User: A lysine sits in a loop between two strands bearing aromatic side chains on the bacterial probable cold shock protein Y4CH. What does an antibody Fv need to recognize this site?

The target is: MASGTVKWFNSTKGFGFIAPDDGSPDVFVHISAVERAGLSTLKEGQKVSFEATQDRRSGKTSADNLRAL

The starting design is: VH: QVQLVQSGAEVKKPGASVKVSCKASGYDLFYLLIHWVRQAPGQGLEWMGRISFDFPYQKYAPRLQDRVTMTRDTSTSTVYMELSSLRSEDTAVYYCARPNDGFSDSGDGLAYWGQGTTVTVSS VL: DVVMTQSPLSLPVTLGQPASISCKSSQSLVDWNGDNYLNWFQQRPGQSPRRLIYKASNRVSGVPDRFSGSGSGTDFTLKISRVEAEDVGVYYCMQVLQVPFTFGQGTRLEIK

Co-folded model of the target and the binder:
């Protein structure tokens, strides 16, 4: 589990990015992961905890198991 | 250039179902949401819902959720909107729409629109 | 649902004159970081809608600078500084803060 700050999220595009607290590269977050966490959207500057997982199709790291802090 | 090409016009009787397709082309389409919006003759616009290509994700307007189903075929870059138990008030032009390409917060939520599909429900 | 109310519903304008369209929402469209989740669309006769403005005041690339958006919270305005013949059509506001996303009724702009 990691923590970070939402860099931006666009609900009509359906994705955004989280800046991890440890300074590692920004992490992609899809609206499906946001809604699985019981949230309707994310807001710039919002503090979250998350699990960085690798997407099998793209090889990109994405956030899941989100929780608002 | 991003294009959204929709299936042709449909004429249906009340109680039937209709399935409209929307084929997308362009870079990075698979991470984006496709929205469906309809417009009854001489009326305004109504958002129906959205679907993702790459993720198992759909969200429907509550007013339509019992009758609308959105599906996708990622191999052909096509989404489908199916509306069941048709009524005369479902007569409308149905549009698919998507954000512009890119991994930035441009705010371009419904940047590209399909040409529209006329669905006529008449007895 | 968030109700979007536009006024006027019909807007006859003389070429070269300004036009102003009001959009009011039943709930605030400002999120906690200060962004307004309101878009403006233009639909020319027989065409699909075209987005003009996002986040209340940001002009979409390629939209003429005579179009501007303003407002915050529940009250929003689209202005055309000098109306041209190509501006004929119906203009819609749309809130994109919460599902279901909702549109205003539309404002028909005509040249008189």
């Amino acid at each position: 589990m990691a923590s970070g700050t939402v860099k931006w999220f666009n609900s009509t595009k359906g994705f955004g990015f989280i800046a991890p607290d440890d300074g590692s590269p920004d992490v992609f977050v899809h609206i499906s992961a946001v809604e699985r966490a019981g949230l309707s959207t994310l807001k710039e500057g919002q503090k979250v905890s998350f699990e960085a997982t690798q997407d099998r199709r793209s090889g990109k790291t994405s956030a899941d198991n989100l929780r608002a802090l | 250039q991003v294009q959204l090409v929709q299936s042709g016009a449909e004429v249906k009787k009340p109680g039937a179902s209709v399935k409209v397709s929307c084929k997308a082309s362009g870079y990075d389409l698979f991470y984006l949401l496709i929205h469906w919006v309809r417009q009854a003759p001489g009326q305004g616009l109504e958002w129906m819902g959205r679907i993702s290509f790459d993720f198992p994700y759909q969200k429907y307007a509550p007013r339509l959720q019992d009758r609308v189903t959105m599906t996708r075929d990622t191999s052909t870059s096509t989404v489908y909107m199916e509306l069941s138990s048709l009524r005369s008030e479902d007569t409308a032009v149905y549009y698919c729409a998507r954000p512009n390409d890119g991994f930035s917060d441009s705010g371009d939520g419904l940047a590209y629109w399909g040409q529209g599909t006329t669905v006529t429900v008449s007895s | 649902d968030v109700v979007m109310t536009q006024s006027p519903l019909s807007l006859p304008v003389t070429l070269g004159q300004p036009a102003s369209i009001s959009c009011k929402s039943s709930q605030s469209l400002v999120d906690w970081n200060g962004d307004n989740y309101l878009n403006w669309f233009q639909q020319r006769p027989g065409q699909s809608p075209r987005r003009l403005i996002y986040k209340a005041s940001n002009r979409v690339s390629g939209v003429p600078d005579r179009f501007s958006g303003s407002g915050s919270g529940t009250d929003f305005t689209l202005k055309i500084s000098r109306v041209e013949a190509e501006d004929v059509g119906v203009y819609y506001c749309m809130q994109v803060l919460q599902v279901p996303f909702t549109f205003g009724q539309g404002t028909r702009l005509e040249i008189k």

Model: The structures and outcomes here all come from a prediction model rather than measurement, so real binding may differ. Numbering is sequential along each chain; antibody residues are marked heavy or light, and the rest are the target's.

That lysine, K13, and its neighbor T12 lie against heavy CDR-H1 and CDR-H3. CDR-H2 covers the stretch from F28 to E35, while the light chain reaches T12 and the patch around K43.

User: Heavy S104 has a backbone hydrogen bond to K13. What does heavy S104→E do?

Model: The prediction is essentially unchanged, so the starting design remains the current lead. The glutamate only grazes W8 and K13. Light V96 gains a hydrogen bond to S11 while those to K13, H30 and S58 disappear, with no evident net benefit.

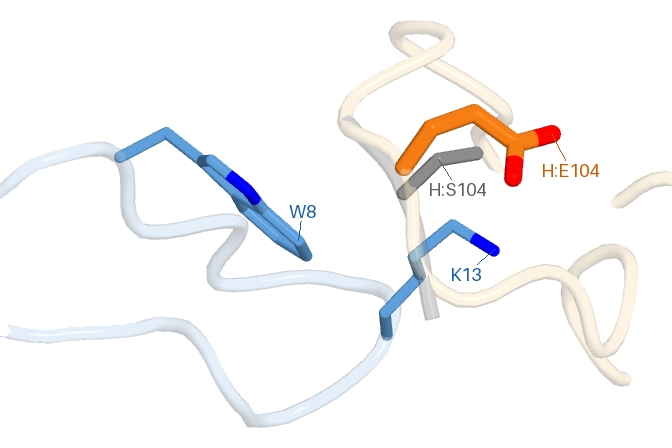
Heavy S104→E beside target W8 and K13, with the old side chain gray, the new one orange and target residues blue. In every panel, a dashed line is a polar contact in that particular model; only those that persist from model to model count as bonds in the text.

User: And heavy S104→E/S106→D? Heavy S106 only brushes K13.

Model: The calculation favors this pair, which becomes the current lead. Heavy D106 forms a salt bridge with K13, and heavy E104 keeps the backbone hydrogen bond. Since the glutamate alone makes no difference, the gain probably comes from placing a negative charge where the lysine can reach it.

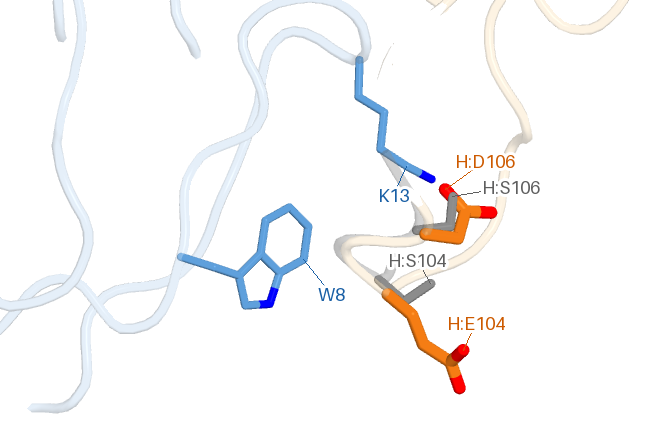
Heavy S104→E/S106→D with target W8 and K13.

User: Heavy F55 rests against F28 and H30, while heavy D105 contacts W8 and hydrogen-bonds to N10. How does heavy F55→K/D105→E fare?

Model: It is a predicted loss. Heavy K55 keeps H30 and trades F28 for a salt bridge with target D55. Heavy E105 preserves the aspartate's contacts, but heavy E104 loses its bond to K13. Either mutation could be responsible; a new salt bridge does not guarantee a gain.

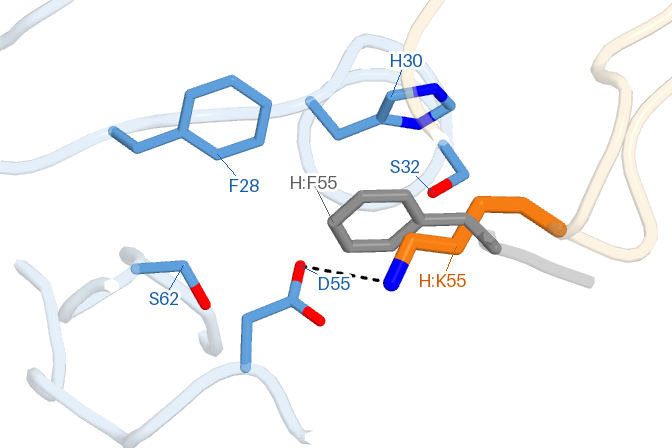
Heavy F55→K among target F28, H30 and D55.

User: What about heavy N100→Q, where the asparagine has a backbone hydrogen bond to K13?

Model: It comes out about level, and the current lead stays. The bond persists, and heavy G109 adds a backbone bond to T12. A main-chain contact plausibly tolerates a slightly longer amide side chain.

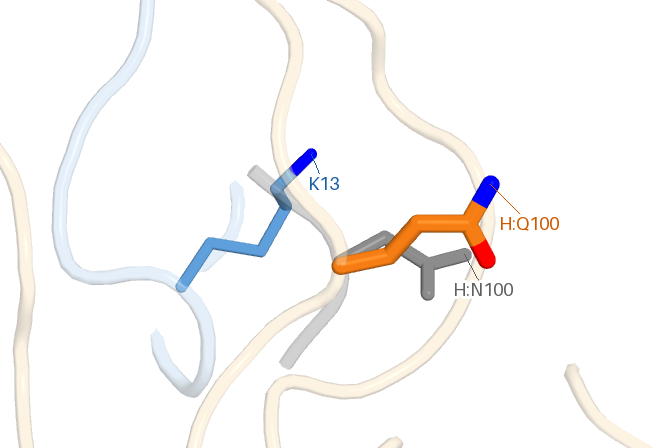
Heavy N100→Q next to target K13.

User: Heavy S52 hydrogen-bonds to H30. What happens with heavy S52→K?

Model: The calculation strongly disfavors it. The model cannot place this variant reliably, so there are no new contacts to interpret. A long, charged side chain may simply not fit where the serine sits.

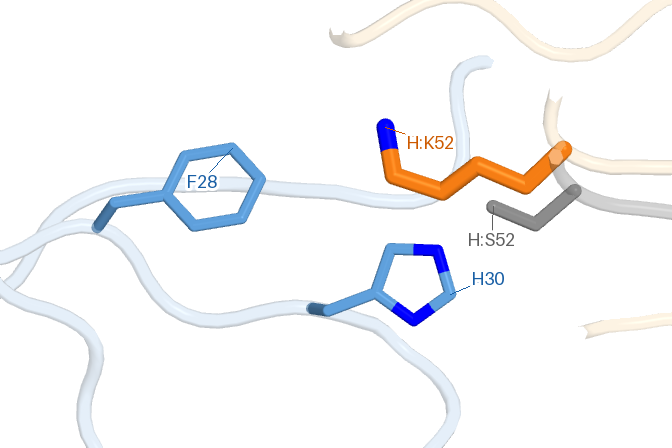
Heavy S52→K with target F28 and H30.

User: Suppose the ring lying against F28 and H30 is replaced through heavy F55→P.

Model: That brings a predicted gain and is carried forward. The proline keeps H30 and gives up F28, while T12 gains contact with heavy L33 and a backbone bond from heavy G109. Proline restricts the backbone, so it may hold CDR-H2 in a shape that seats the other loops better.

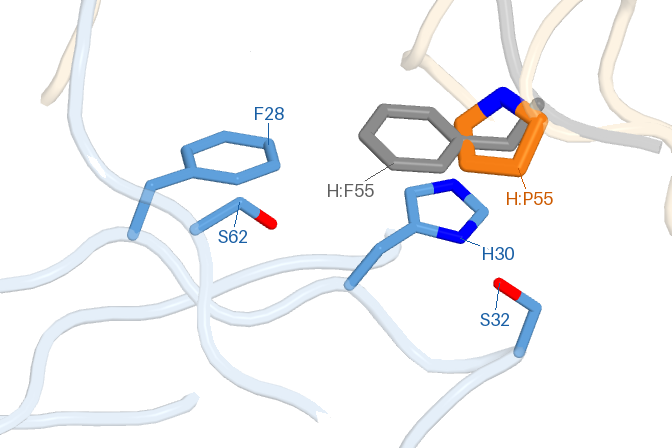
Heavy F55→P near target F28, H30 and S32.

User: In this lead, heavy S52 only skims H30. What does heavy S52→N give?

Model: A large predicted loss. The asparagine lies against H30 and hydrogen-bonds to it, but the newly gained T12 contacts vanish, as does the contact of heavy F103 with K60. Together with the lysine result, this suggests that larger side chains here disturb the wider fit.

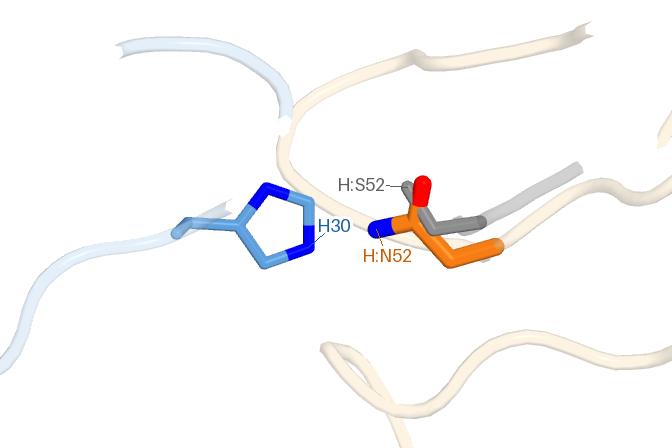
Heavy S52→N beside target H30.

User: Heavy Y57 covers I31, S32 and E35, and hydrogen-bonds to E35. How about heavy Y57→K?

Model: This variant is heavily disfavored by the calculation. The lysine touches only S32 and forms no salt bridge with E35. Heavy R50 loses its bond to S11, though light N33 picks up E44. The target's helix seems to suit a broad ring with a hydroxyl better than a flexible positive charge.

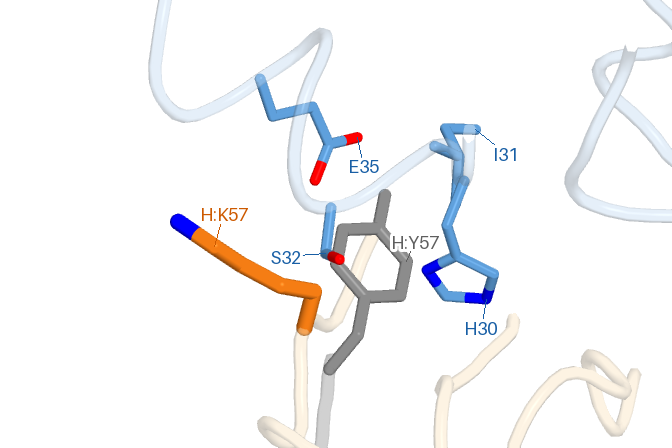
Heavy Y57→K against target I31, S32 and E35.

User: What of heavy P55→Y/D108→G? The proline contacts H30, and the aspartate lies at the fringe of N10 and T12.

Model: The predicted loss is large. Heavy Y55 keeps H30 and hydrogen-bonds to target D55, and heavy G108 stays peripheral. Heavy L33 loses T12, and heavy E104 its bond to K13. Both mutations could loosen their loops, but this variant cannot separate them.

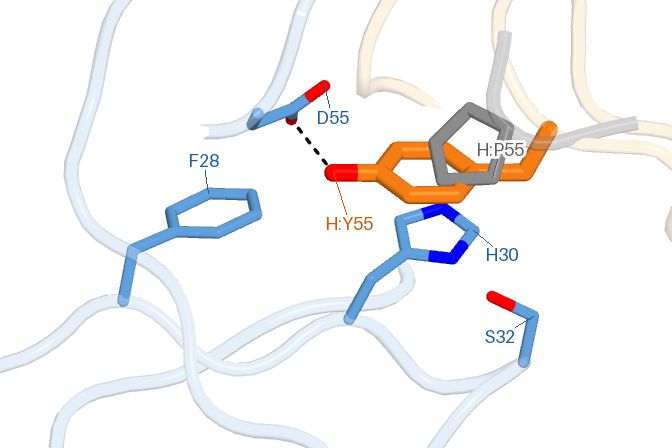
Heavy P55→Y with target F28, H30 and D55.

User: And heavy D108→A alone, at that same fringe of N10 and T12?

Model: It too is strongly disfavored by the calculation. The alanine is just as marginal, yet heavy L33 and heavy G109 lose their T12 contacts, and heavy F103 leaves K60. Direct contacts do not explain this. The aspartate may support the shape of CDR-H3, which could also account for the previous result.

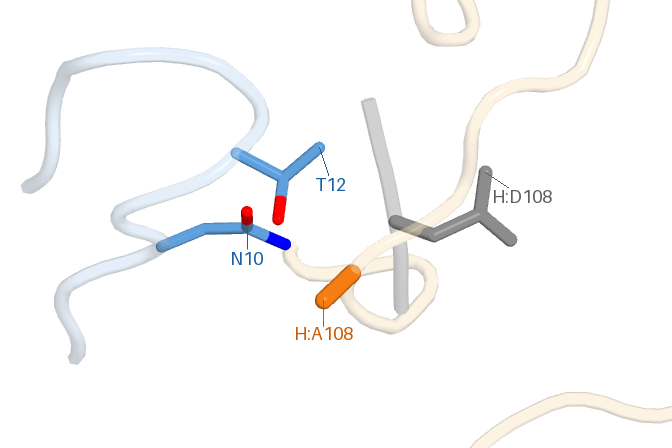
Heavy D108→A near target N10 and T12.

User: Heavy L32 nestles against K13 and F15. What follows from heavy L32→D?

Model: A steep predicted loss. The aspartate hardly reaches either residue. Leucine probably fits the nonpolar surface offered by the phenyl ring and the lysine's hydrocarbon stem, where a short carboxylate would be costly to bury. An acid near K13 seems to help only in the proper place.

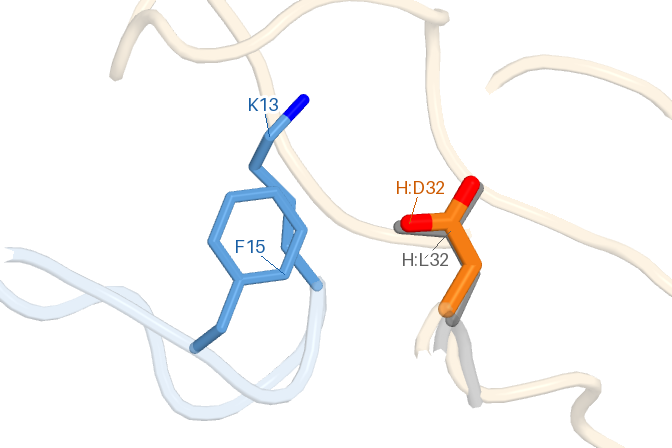
Heavy L32→D beside target K13 and F15.

User: Consider heavy L33→H/Y57→H. The leucine touches T12, K13, G14 and I31 and pairs backbones with K13; the tyrosine spans I31, S32 and E35.

Model: The calculation disfavors this by a wide margin. Heavy H33 bonds to the K13 backbone and touches G14, but loses T12 and I31. Heavy H57 contacts H30, I31 and S32 but not E35, which also loses its salt bridge with heavy R50. Lost nonpolar contact and the release of E35 may both matter.

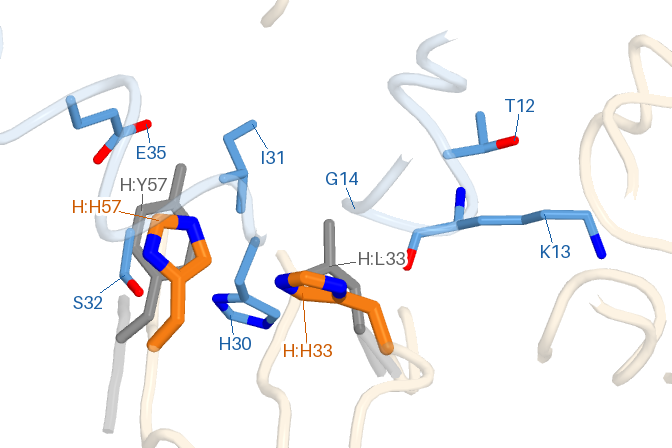
Heavy L33→H/Y57→H with target K13, G14, I31 and E35.

User: Heavy F103 sits against F15, F17 and K60. How does heavy F103→L compare?

Model: It is favored by the calculation and becomes the current lead. The leucine retains only F15, and heavy L33 loses T12, so the contacts do not explain the gain. Perhaps a smaller hydrophobic group is easier to accommodate on this aromatic face.

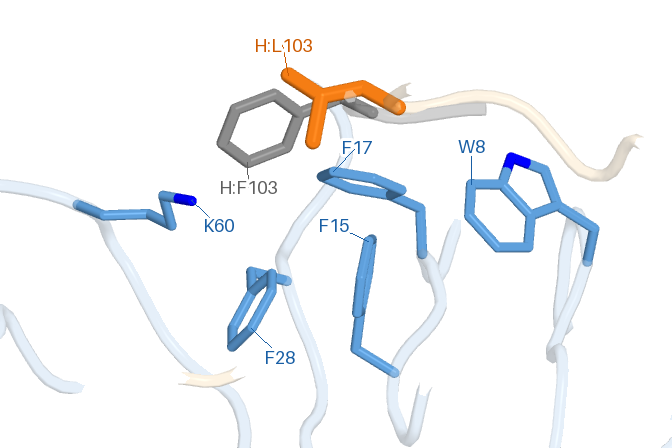
Heavy F103→L among target F15, F17 and K60.

User: Heavy D54 now forms a salt bridge with R57, and heavy L103 touches F15. What about heavy D54→Y/L103→P?

Model: The pair produces a large predicted loss. Heavy Y54 leans on R57 and hydrogen-bonds to target D55, while heavy P103 leaves F15 and only grazes W8. Losing either the charge pair or the hydrophobic contact could contribute.

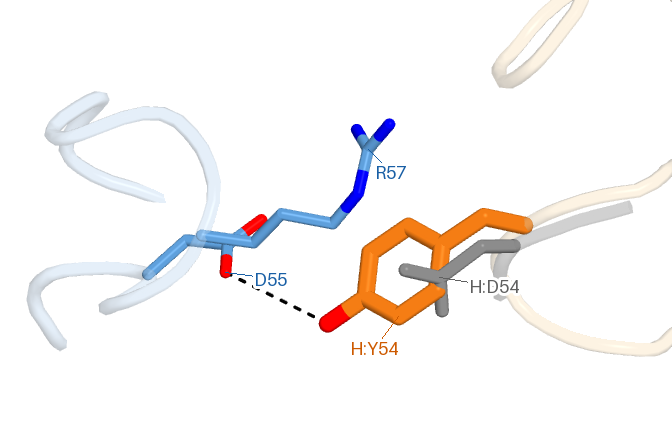
Heavy D54→Y with target D55 and R57.

User: What if only the partner of R57 changes, with heavy D54→Y?

Model: It is still disfavored by the calculation, though less severely. The tyrosine contacts target D55 and R57 and hydrogen-bonds to the former, while light N33 loses a bond to E44. These contacts apparently cannot replace the salt bridge, and the proline probably deepens the previous loss.

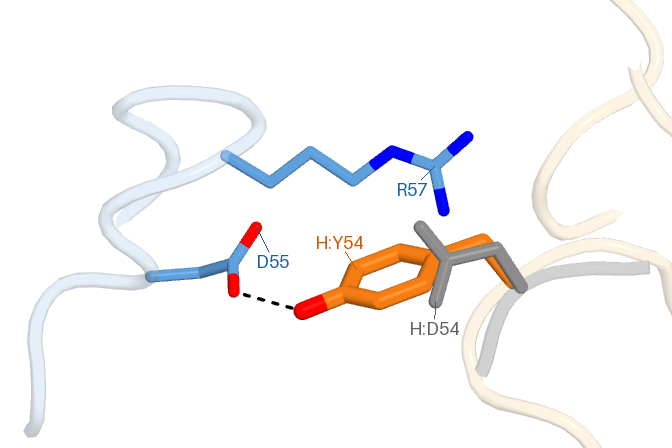
Heavy D54→Y beside target D55 and R57.

User: And heavy D54→Y/E104→K? Besides replacing the partner of R57, it reverses a charge that only skirts W8 and K13.

Model: This is a predicted loss, much like the tyrosine alone. Heavy Y54 makes the same contacts as in that variant, heavy K104 stays at the edge, and light N33 gains a bond to the E44 backbone. The charge at heavy 104 seems to matter little.

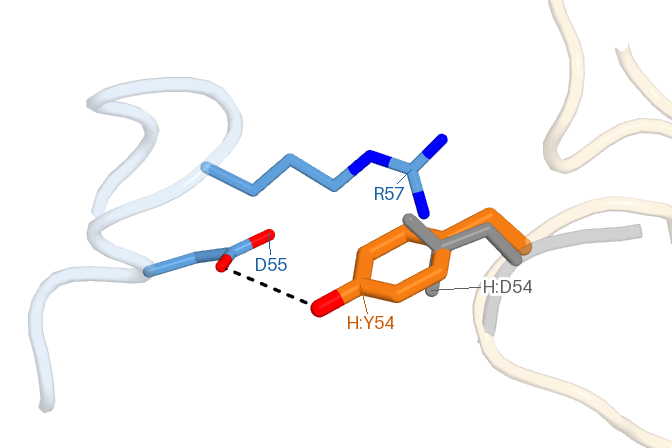
Heavy D54→Y near target D55 and R57.

User: How about heavy L33→T/E104→W? The leucine pairs backbones with K13 and contacts K13, G14 and I31; the glutamate hardly meets W8 and K13.

Model: The calculation sharply disfavors it. Heavy T33 bonds to the K13 backbone but loses the leucine's packing, and heavy W104 remains peripheral. Heavy L32 also loses K13, and heavy Y31 its bond to H30, though heavy F30 reaches S58. The leucine's removal is the likelier cause, but no variant isolates it.

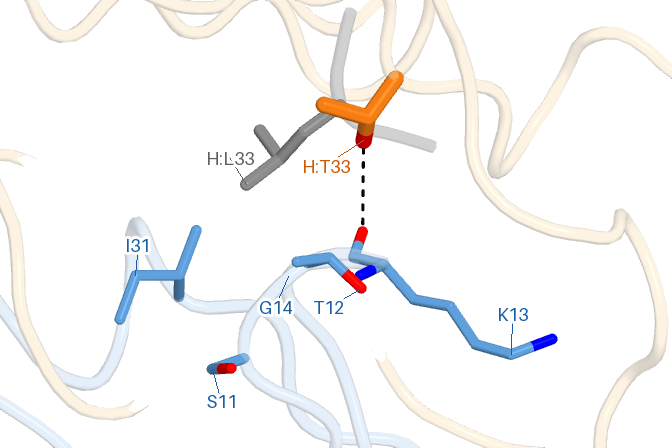
Heavy L33→T with target K13, G14 and I31.

User: Heavy P99 presses against T12 and K13, and heavy G109 lightly touches T12. What does heavy P99→N/G109→Y do?

Model: It gives a large predicted loss, and no dependable arrangement of the complex emerges. Removing a rigid proline and putting bulk in place of glycine could each distort the base of CDR-H3.

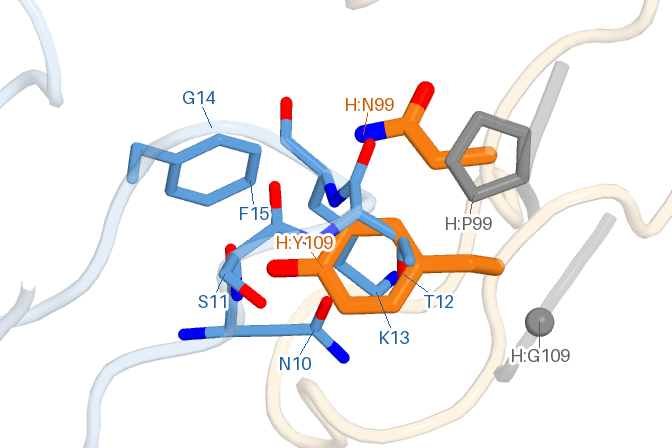
Heavy P99→N/G109→Y laid onto the earlier design's pose, with target residues N10 through F15.

User: Which design comes out best overall?

Model: The one carrying heavy F55→P/F103→L/S104→E/S106→D. The calculation favors it greatly over the start, and its interface is modelled with confidence.

Its sequence is: VH: QVQLVQSGAEVKKPGASVKVSCKASGYDLFYLLIHWVRQAPGQGLEWMGRISFDPPYQKYAPRLQDRVTMTRDTSTSTVYMELSSLRSEDTAVYYCARPNDGLEDDGDGLAYWGQGTTVTVSS VL: DVVMTQSPLSLPVTLGQPASISCKSSQSLVDWNGDNYLNWFQQRPGQSPRRLIYKASNRVSGVPDRFSGSGSGTDFTLKISRVEAEDVGVYYCMQVLQVPFTFGQGTRLEIK

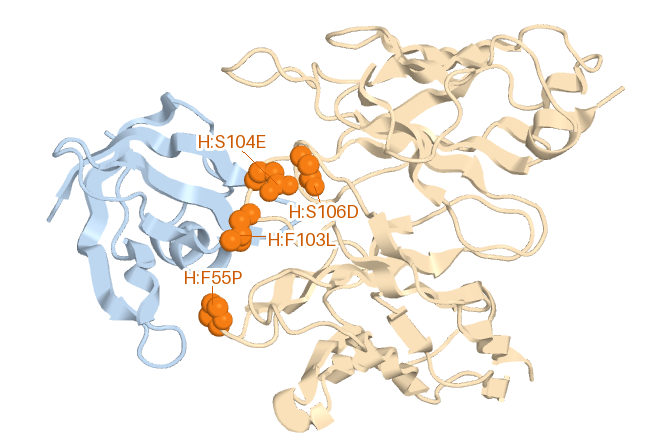
The whole final complex, with the target pale blue, the binder pale orange and side chains that differ from the start as orange spheres.

User: So what does this target want from a binder?

Model: The predictions favor enclosing the loop from S11 to G14. K13 takes backbone hydrogen bonds, an acid at heavy 106, and nonpolar contact from heavy L32, heavy L33 and heavy P99. Heavy H35, light V96 and light F101 hold T12.

Around that center, they favor tyrosine at heavy 57 against the helix, with heavy R50 pairing with E35, and aspartate at heavy 54 facing R57. Compact nonpolar side chains do well near the target's rings: proline at heavy 55 by H30, and leucine at heavy 103 by F15.

They argue against enlarging heavy S52, putting an acid at heavy 32 or lysine at heavy 57, and disturbing the base of CDR-H3, including heavy D108 despite its slight contact. An added hydrogen bond or salt bridge tends not to be favored when it costs contacts with the loop carrying T12 and K13.